Q: Which changes make a better minibinder against this DUF4402 domain-containing protein from Gammaproteobacteria?

Target: MPTINFGSWSTGDLVSDNSTCVYRDDGKNRYTVTATDNSTITPNGFYLENQAHTVELPYIVKWNTSANPGGKTLPYGSAFNRRSAATSDELCAIEGLSANLTMEVDSADIAAVPAGTYYAELTIVIEPR

Starting binder: MKLSLNVNGVPIKEGKIIEKKETEDSIELKLELPNGVIVYVRYSKDGKYAMIKIRYEYTIPKQ

In silico complex, binder last:
Amino acid sequence: MPTINFGSWSTGDLVSDNSTCVYRDDGKNRYTVTATDNSTITPNGFYLENQAHTVELPYIVKWNTSANPGGKTLPYGSAFNRRSAATSDELCAIEGLSANLTMEVDSADIAAVPAGTYYAELTIVIEPR
Amino acid sequence: MKLSLNVNGVPIKEGKIIEKKETEDSIELKLELPNGVIVYVRYSKDGKYAMIKIRYEYTIPKQ
Repeated sequence: MPTINFGSWSTGDLVSDNSTCVYRDDGKNRYTVTATDNSTITPNGFYLENQAHTVELPYIVKWNTSANPGGKTLPYGSAFNRRSAATSDELCAIEGLSANLTMEVDSADIAAVPAGTYYAELTIVIEPR
Repeated sequence: MKLSLNVNGVPIKEGKIIEKKETEDSIELKLELPNGVIVYVRYSKDGKYAMIKIRYEYTIPKQ
């Protein structure tokens, strides 16, 4: 499983960007993105949790239809419609990355939780529409 | 119809299959990409979805 290790916080917001490409080979370009995670303290929300699952640290998830950071904030567990799938695998290879997945943690939220290591497993489901 | 994903600019189709599980309706792969990244994906056989899991780990030091 890919693991993104942010290291130790010193200042500022925590941001992770992962460029990606979605394609359909049937001549259509619509798809949905649905994001969920494995957090247990507060259901149906995006949280990192310490190993004991007693402290939570909220994060947000963004999906952009270009390889650049930013884009729209994804709701938890709800299908998010996009119209930007590439129409072939070759376009993904030539243009590189046609989407970007961002995870962000606000520095104020980081400052509000105890020292320790925090974990999340984010699940992204992509479906043709 | 197909869905494909690239991770850090590397198409997952270029990955070496480390593990494969096949069920009646899906294929689950653990892939090692040429850049050493390990990716977990699940594809439905009927083309209805693709899934990626990403693990995050972050350490907040004592003050």

A: All structures and binding outcomes here are computed by a model, not measured. The site is mostly beta strand. Binder residues 50 to 60 pair backbone to backbone with the target from Ile126 to Gly116, and the later ones also pair with its Ile4 to Trp9 loop. The binder's first strand lies near target Thr20 to Asp25.

Q: With that as the working design, what comes of glutamate in place of Lys2, glutamine in place of Arg55 and lysine in place of Tyr58?

A: Computed binding goes down. Binder Tyr58 fills a hydrophobic patch that includes target Phe6, Trp9 and Leu14, whereas lysine turns to the backbone of target Gly12 and Asp13. Glutamine loses the salt bridge to target Glu121, glutamate sits near the like charge of target Asp25, and the binder shifts. Any of these could contribute.

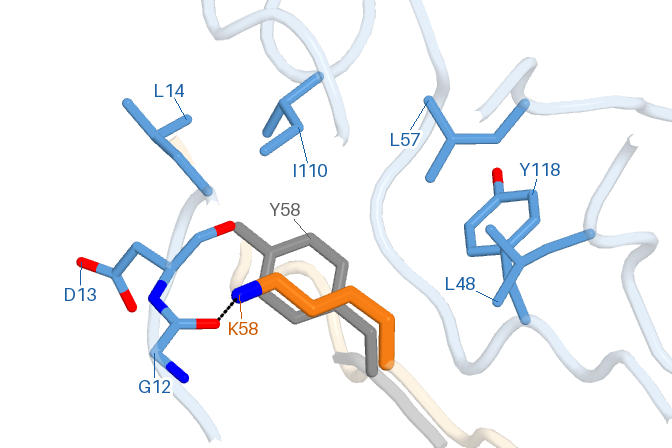
Lysine in place of Tyr58 near target Gly12, Asp13 and Leu14, with the old side chain gray, the new one orange and target residues blue. Here and below, any dashes link polar atoms that lie close in one sampled model; the text counts only contacts that most of the models share.

Q: What about aspartate in place of Ser4 and arginine in place of Lys53?

A: The mutant ranks about the same and is not kept. Arginine preserves the salt bridge to target Glu121. Aspartate pairs with the backbone of target Cys21 but lies near target Asp89, so repulsion may offset the gain.

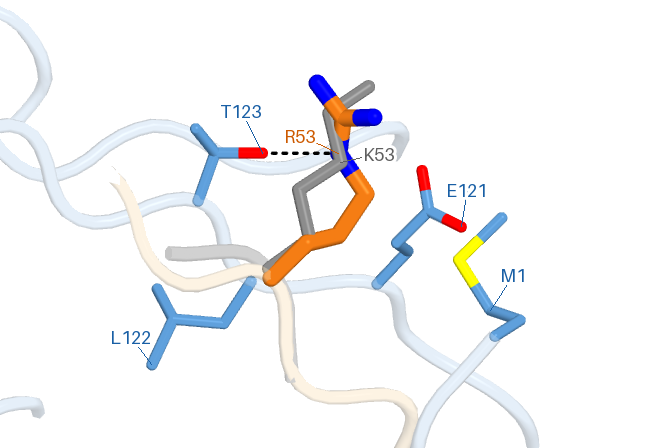
Arginine in place of Lys53, with target Glu121 and Thr123.

Q: And aspartate in place of both Ser4 and Asn6, with valine in place of Ile52?

A: Computed binding again holds level, so the working design stays. The aspartates pair with target Cys21 and Ser19, and valine keeps the pairing with target Ile124. These are backbone bonds, which may be why different side chains are tolerated.

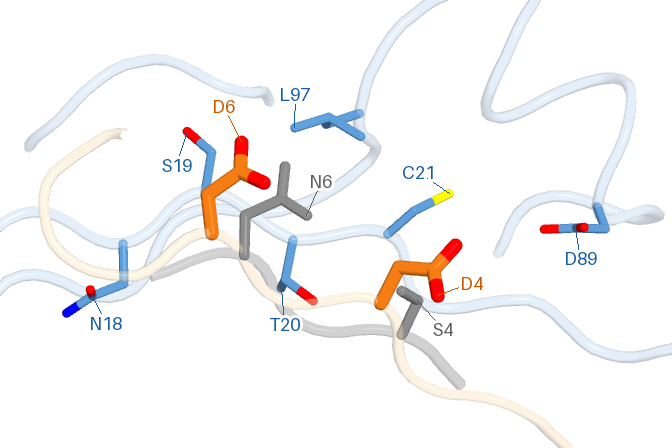
Aspartate in place of Ser4 and Asn6 near target Ser19, Cys21 and Asp89, with the old binder overlaid on the new pose.

Q: How does a mutant fare with isoleucine in place of Val7, tyrosine in place of Lys53 and arginine in place of Tyr58?

A: It ranks far lower. The model cannot place it reliably, so its contacts are unknown. Plausible costs are removing the charge that faces target Glu121 and bringing one to the hydrophobic patch around target Phe6.

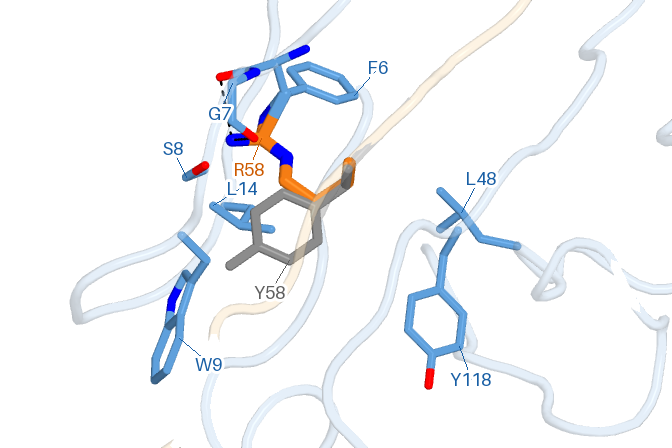
Arginine in place of Tyr58, with target Phe6, Trp9 and Leu14.

Q: What happens with methionine in place of Leu5 and glutamine in place of Glu57?

A: The modelled interaction gets stronger, and this becomes the working design. Leucine only grazes the target, while the longer, flexible methionine rests against target Asn18, Thr20 and Leu101. Glutamine keeps glutamate's backbone bonds and its contacts with target Thr117 and Tyr119. The new packing may help, though neither change is tested alone.

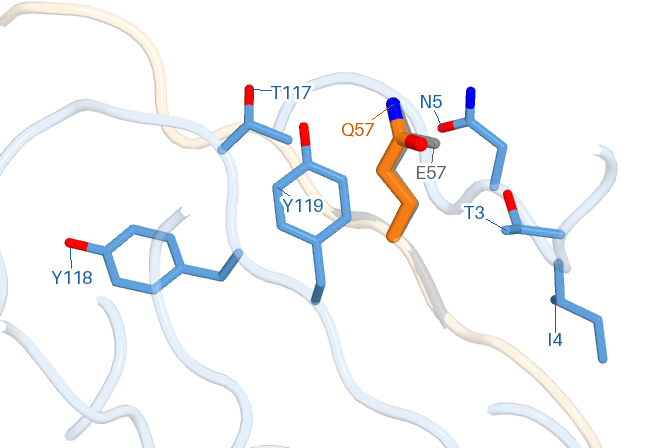
Glutamine in place of Glu57, with target Ile4, Thr117 and Tyr119.

Q: From there, what about histidine in place of Lys53 and methionine in place of Tyr58?

A: By the model, this mutant is less likely to bind. Histidine, usually uncharged, keeps a hydrogen bond to target Thr123 but loses the salt bridge to target Glu121. Methionine covers much the same patch as tyrosine. The cost could lie in the missing charge, the missing tyrosine ring or both.

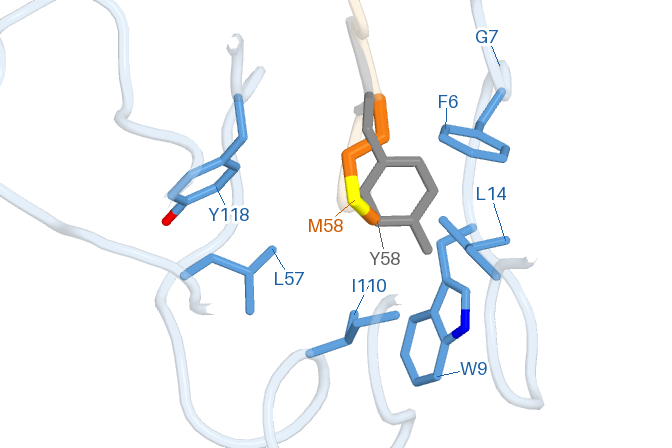
Methionine in place of Tyr58, with target Phe6, Trp9, Leu14 and Ile110.

Q: Suppose it has isoleucine in place of Ser4, alanine in place of Asn6 and aspartate in place of Pro61?

A: The ranking hardly moves, and the changes are dropped. The binder's first strand stays paired with target Ser19 and Cys21, isoleucine touches target Cys92, and aspartate forms a backbone bond with target Trp9. Binder Arg55, however, loses its salt bridge, so gains and losses may cancel.

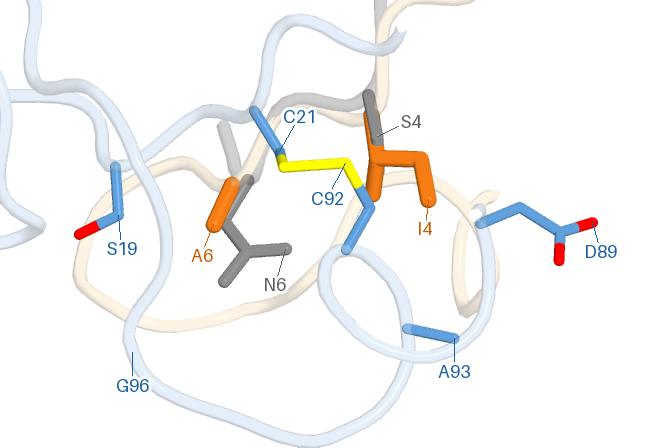
Isoleucine in place of Ser4 and alanine in place of Asn6, with target Ser19, Cys21 and Cys92.

Q: What do proline in place of Lys2 and valine in place of Tyr56 do?

A: Computed binding goes down sharply. Proline has no backbone NH to donate, which may explain why pairing with target Tyr23 disappears, along with binder Ser4's bonds to target Thr20 and Cys21. Valine still meets target Phe6 and Met103 and adds Leu48, but loses Ile4 and Leu122.

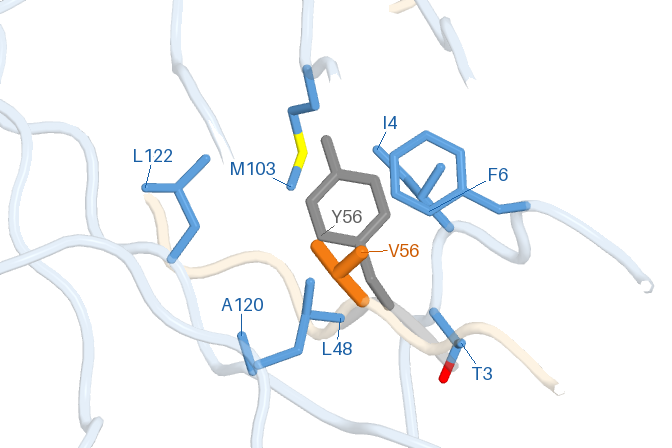
Valine in place of Tyr56, with target Ile4, Phe6, Met103 and Leu122.

Q: And aspartate in place of Ser4, leucine in place of Ile54 and proline in place of Tyr56?

A: This mutant ranks higher, and all three changes join the working design. The positions keep their backbone bonds to target Cys21, Leu122 and Ala120, and proline nestles against target Phe6, Met103 and Ala120. Some packing, including that on target Ile4, is actually lost, so contacts do not explain the gain. Proline may hold this binder loop in a suitable shape.

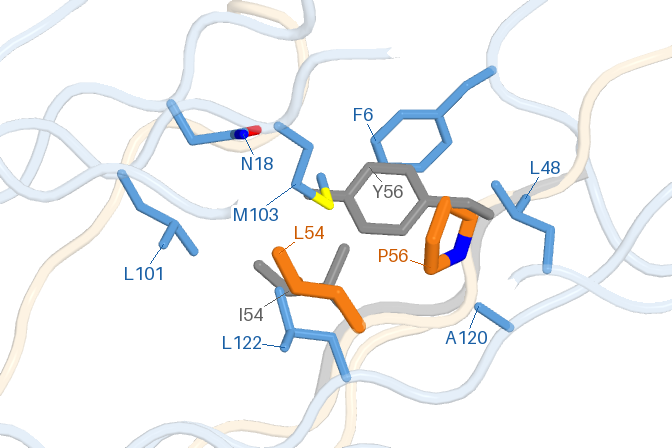
Proline in place of Tyr56 and leucine in place of Ile54, with target Phe6, Met103, Ala120 and Leu122.

Q: How about phenylalanine in place of Val37 and tryptophan in place of Met51?

A: The modelled interaction gets much weaker. Phenylalanine keeps contact with target Ile4 and adds Asn5. Methionine spans target Thr123 and Val125, while tryptophan meets only Val125. These small differences hardly account for the drop, though the rings may be too bulky for these strand positions.

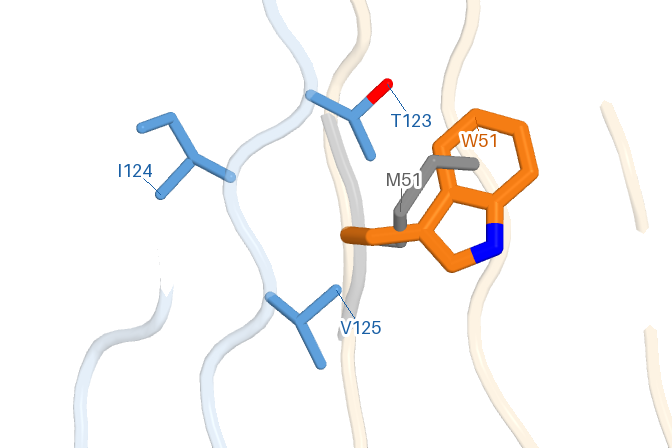
Tryptophan in place of Met51, with target Thr123, Ile124 and Val125.

Q: What follows from leucine in place of Ile52 and tyrosine in place of Pro56?

A: It ranks lower. The restored tyrosine regains target Ile4 and Leu122, so touching more residues is no guarantee of improvement. Leucine keeps the backbone bond to target Ile124 but no longer packs against it. Either that loss or a more flexible loop could be responsible.

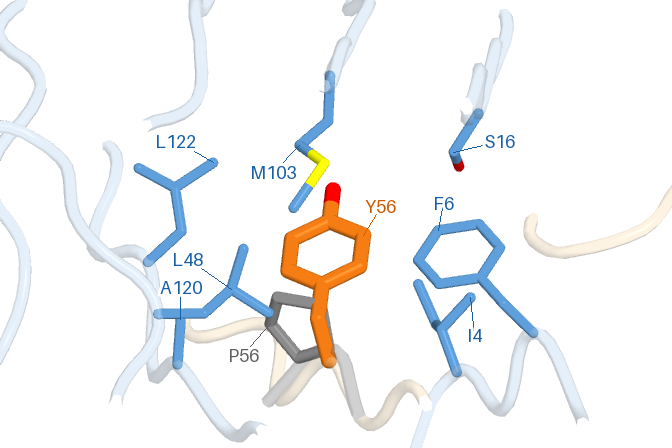
Tyrosine in place of Pro56, with target Ile4, Phe6, Met103 and Leu122.

Q: What about isoleucine in place of Lys2 and tryptophan in place of Asp4?

A: Computed binding goes down. Both positions stay paired with the target, at its Tyr23 and Cys21, and tryptophan adds contacts with target Cys92 and Ala93. The contacts offer no clear reason for the decline.

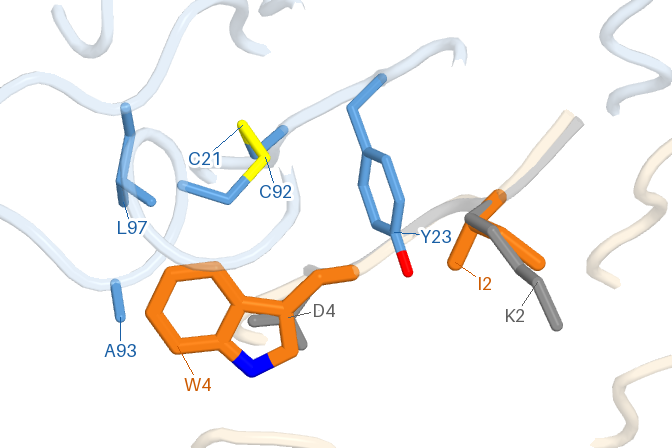
Tryptophan in place of Asp4 and isoleucine in place of Lys2, with target Cys21, Tyr23, Cys92 and Ala93.

Q: And tyrosine in place of Leu3, methionine in place of Pro56 and threonine in place of Ile60?

A: The model makes this mutant far less likely to bind. Tyrosine trades target Thr20 for Val22 and Ile126, and methionine reaches target Tyr59 and Leu122 but lacks proline's rigidity. The smaller, polar threonine loses target Ile110, and binder Thr59 unpairs from target Gly7 and Trp9, suggesting that this end of the interface loosens.

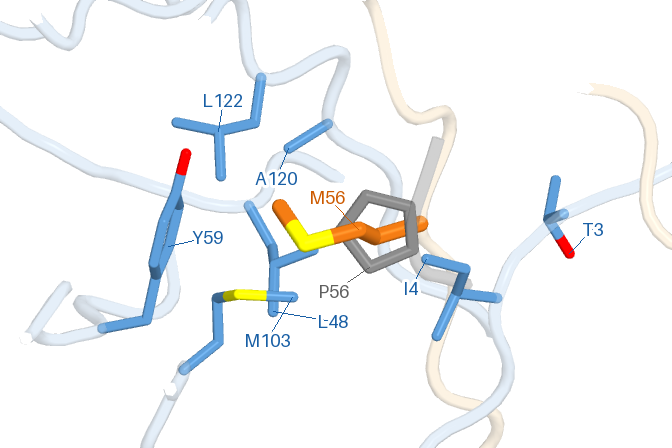
Methionine in place of Pro56, with target Tyr59, Met103 and Leu122.

Q: What comes of valine in place of Ala50 and proline in place of Lys53?

A: There is a large fall in computed binding. Valine keeps the backbone bond to target Ile126. Proline touches target Met1 but gives up both the Glu121 salt bridge and the Thr123 contact on the target. In mid-strand it probably also distorts the binder's sheet.

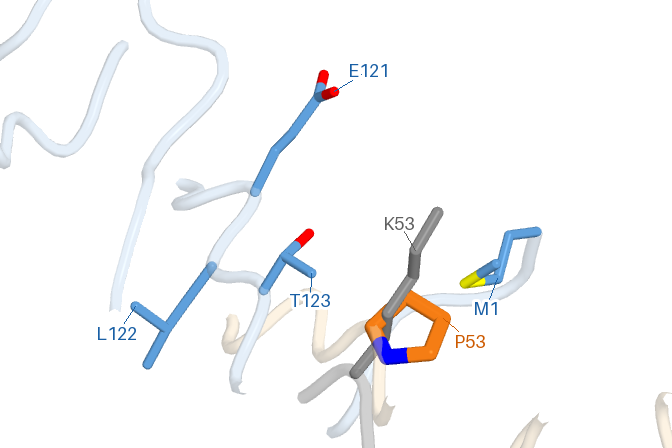
Proline in place of Lys53, with target Met1, Glu121 and Thr123.

Q: How does it do with asparagine in place of both Val7 and Gly9, and tyrosine in place of Ala50?

A: It ranks far lower. The two loop positions have little target contact before or after, and tyrosine keeps alanine's backbone bond to target Ile126. Elsewhere, binder Met5 loses target Leu101 and binder Ile52 stops packing against target Ile124, so the harm may be indirect.

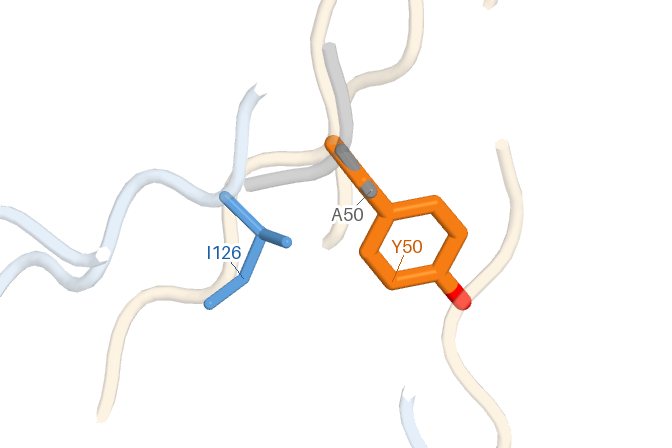
Tyrosine in place of Ala50, beside target Ile126.

Q: What about tryptophan in place of both Ile52 and Tyr58, with phenylalanine in place of Gln57?

A: The modelled interaction gets far weaker. Each ring touches more of the target: position 52 reaches target Trp63 and Leu101, position 57 target Thr3, and position 58 target Met103 and Val105. Yet binder Met5, Asn6 and Lys53 all lose contacts, as though the added bulk displaces them.

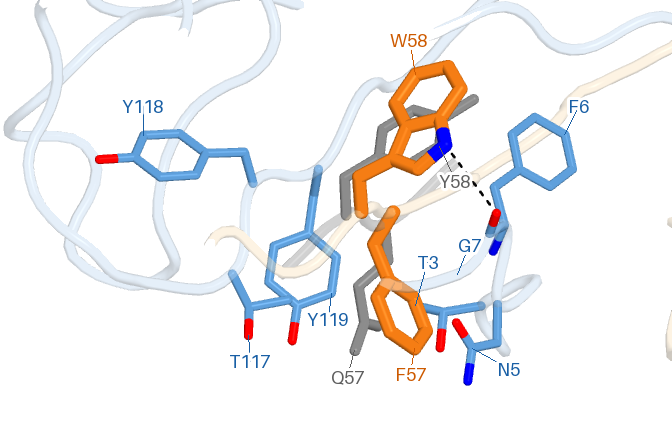
Tryptophan in place of Tyr58 and phenylalanine in place of Gln57, with target Phe6, Thr117 and Tyr119.

Q: And asparagine in place of Met1 with arginine in place of Met5?

A: Computed binding goes down steeply. Binder Met1 lies among target Arg24, Tyr31 and Ile126 to Pro128, and binder Met5 reaches target Leu101. Neither replacement keeps a consistent contact, probably because polar side chains suit these partly hydrophobic surfaces poorly.

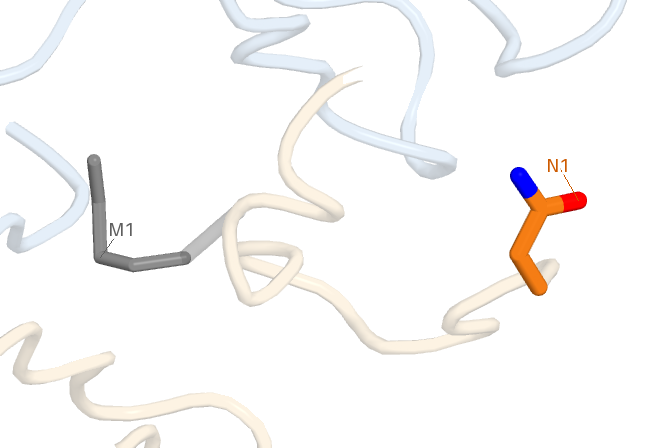
Asparagine in place of Met1, with the old binder overlaid on the new pose and no target residue near enough to draw.

Q: Which design comes out best overall?

A: The one with aspartate in place of Ser4, methionine in place of Leu5, leucine in place of Ile54, proline in place of Tyr56 and glutamine in place of Glu57. It ranks far higher than the start, and its interface is predicted with confidence.

Final binder: MKLDMNVNGVPIKEGKIIEKKETEDSIELKLELPNGVIVYVRYSKDGKYAMIKLRPQYTIPKQ

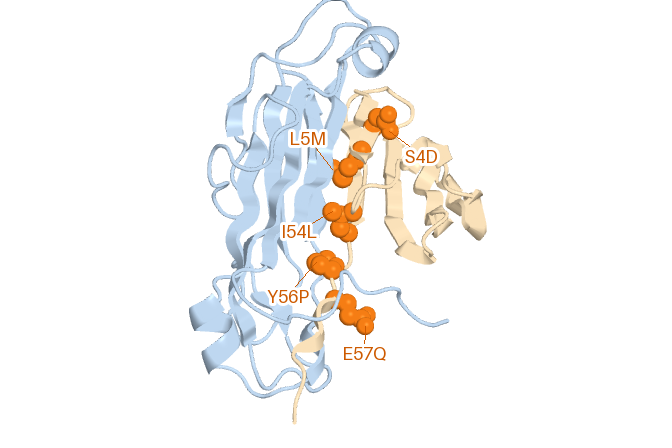
The whole final complex, with the target pale blue, the binder pale orange and side chains that differ from the start as orange spheres.

Q: So what does this target want from a binder?

A: The predictions favor backbone pairing along target Ser19 to Tyr23 and Gly116 to Ile126, supported by well-fitted side chains. On the binder, they favor methionine at 1 and 5, methionine and isoleucine at 51 and 52, tyrosine at 58 against target Phe6 and Leu14, and isoleucine at 60 against target Ile110. They also favor positive charges at binder positions 53 and 55, facing target Glu121, and proline in the loop at 56. Binder positions 4 and 6 are more tolerant, within limits.

They disfavor proline at binder strand positions 2 and 53, positive charge at 58, polar replacements at 1, 5 and 60, and large rings at 4, 37 and 50 to 52. Every mutant combines changes, so each preference for a single position remains an inference.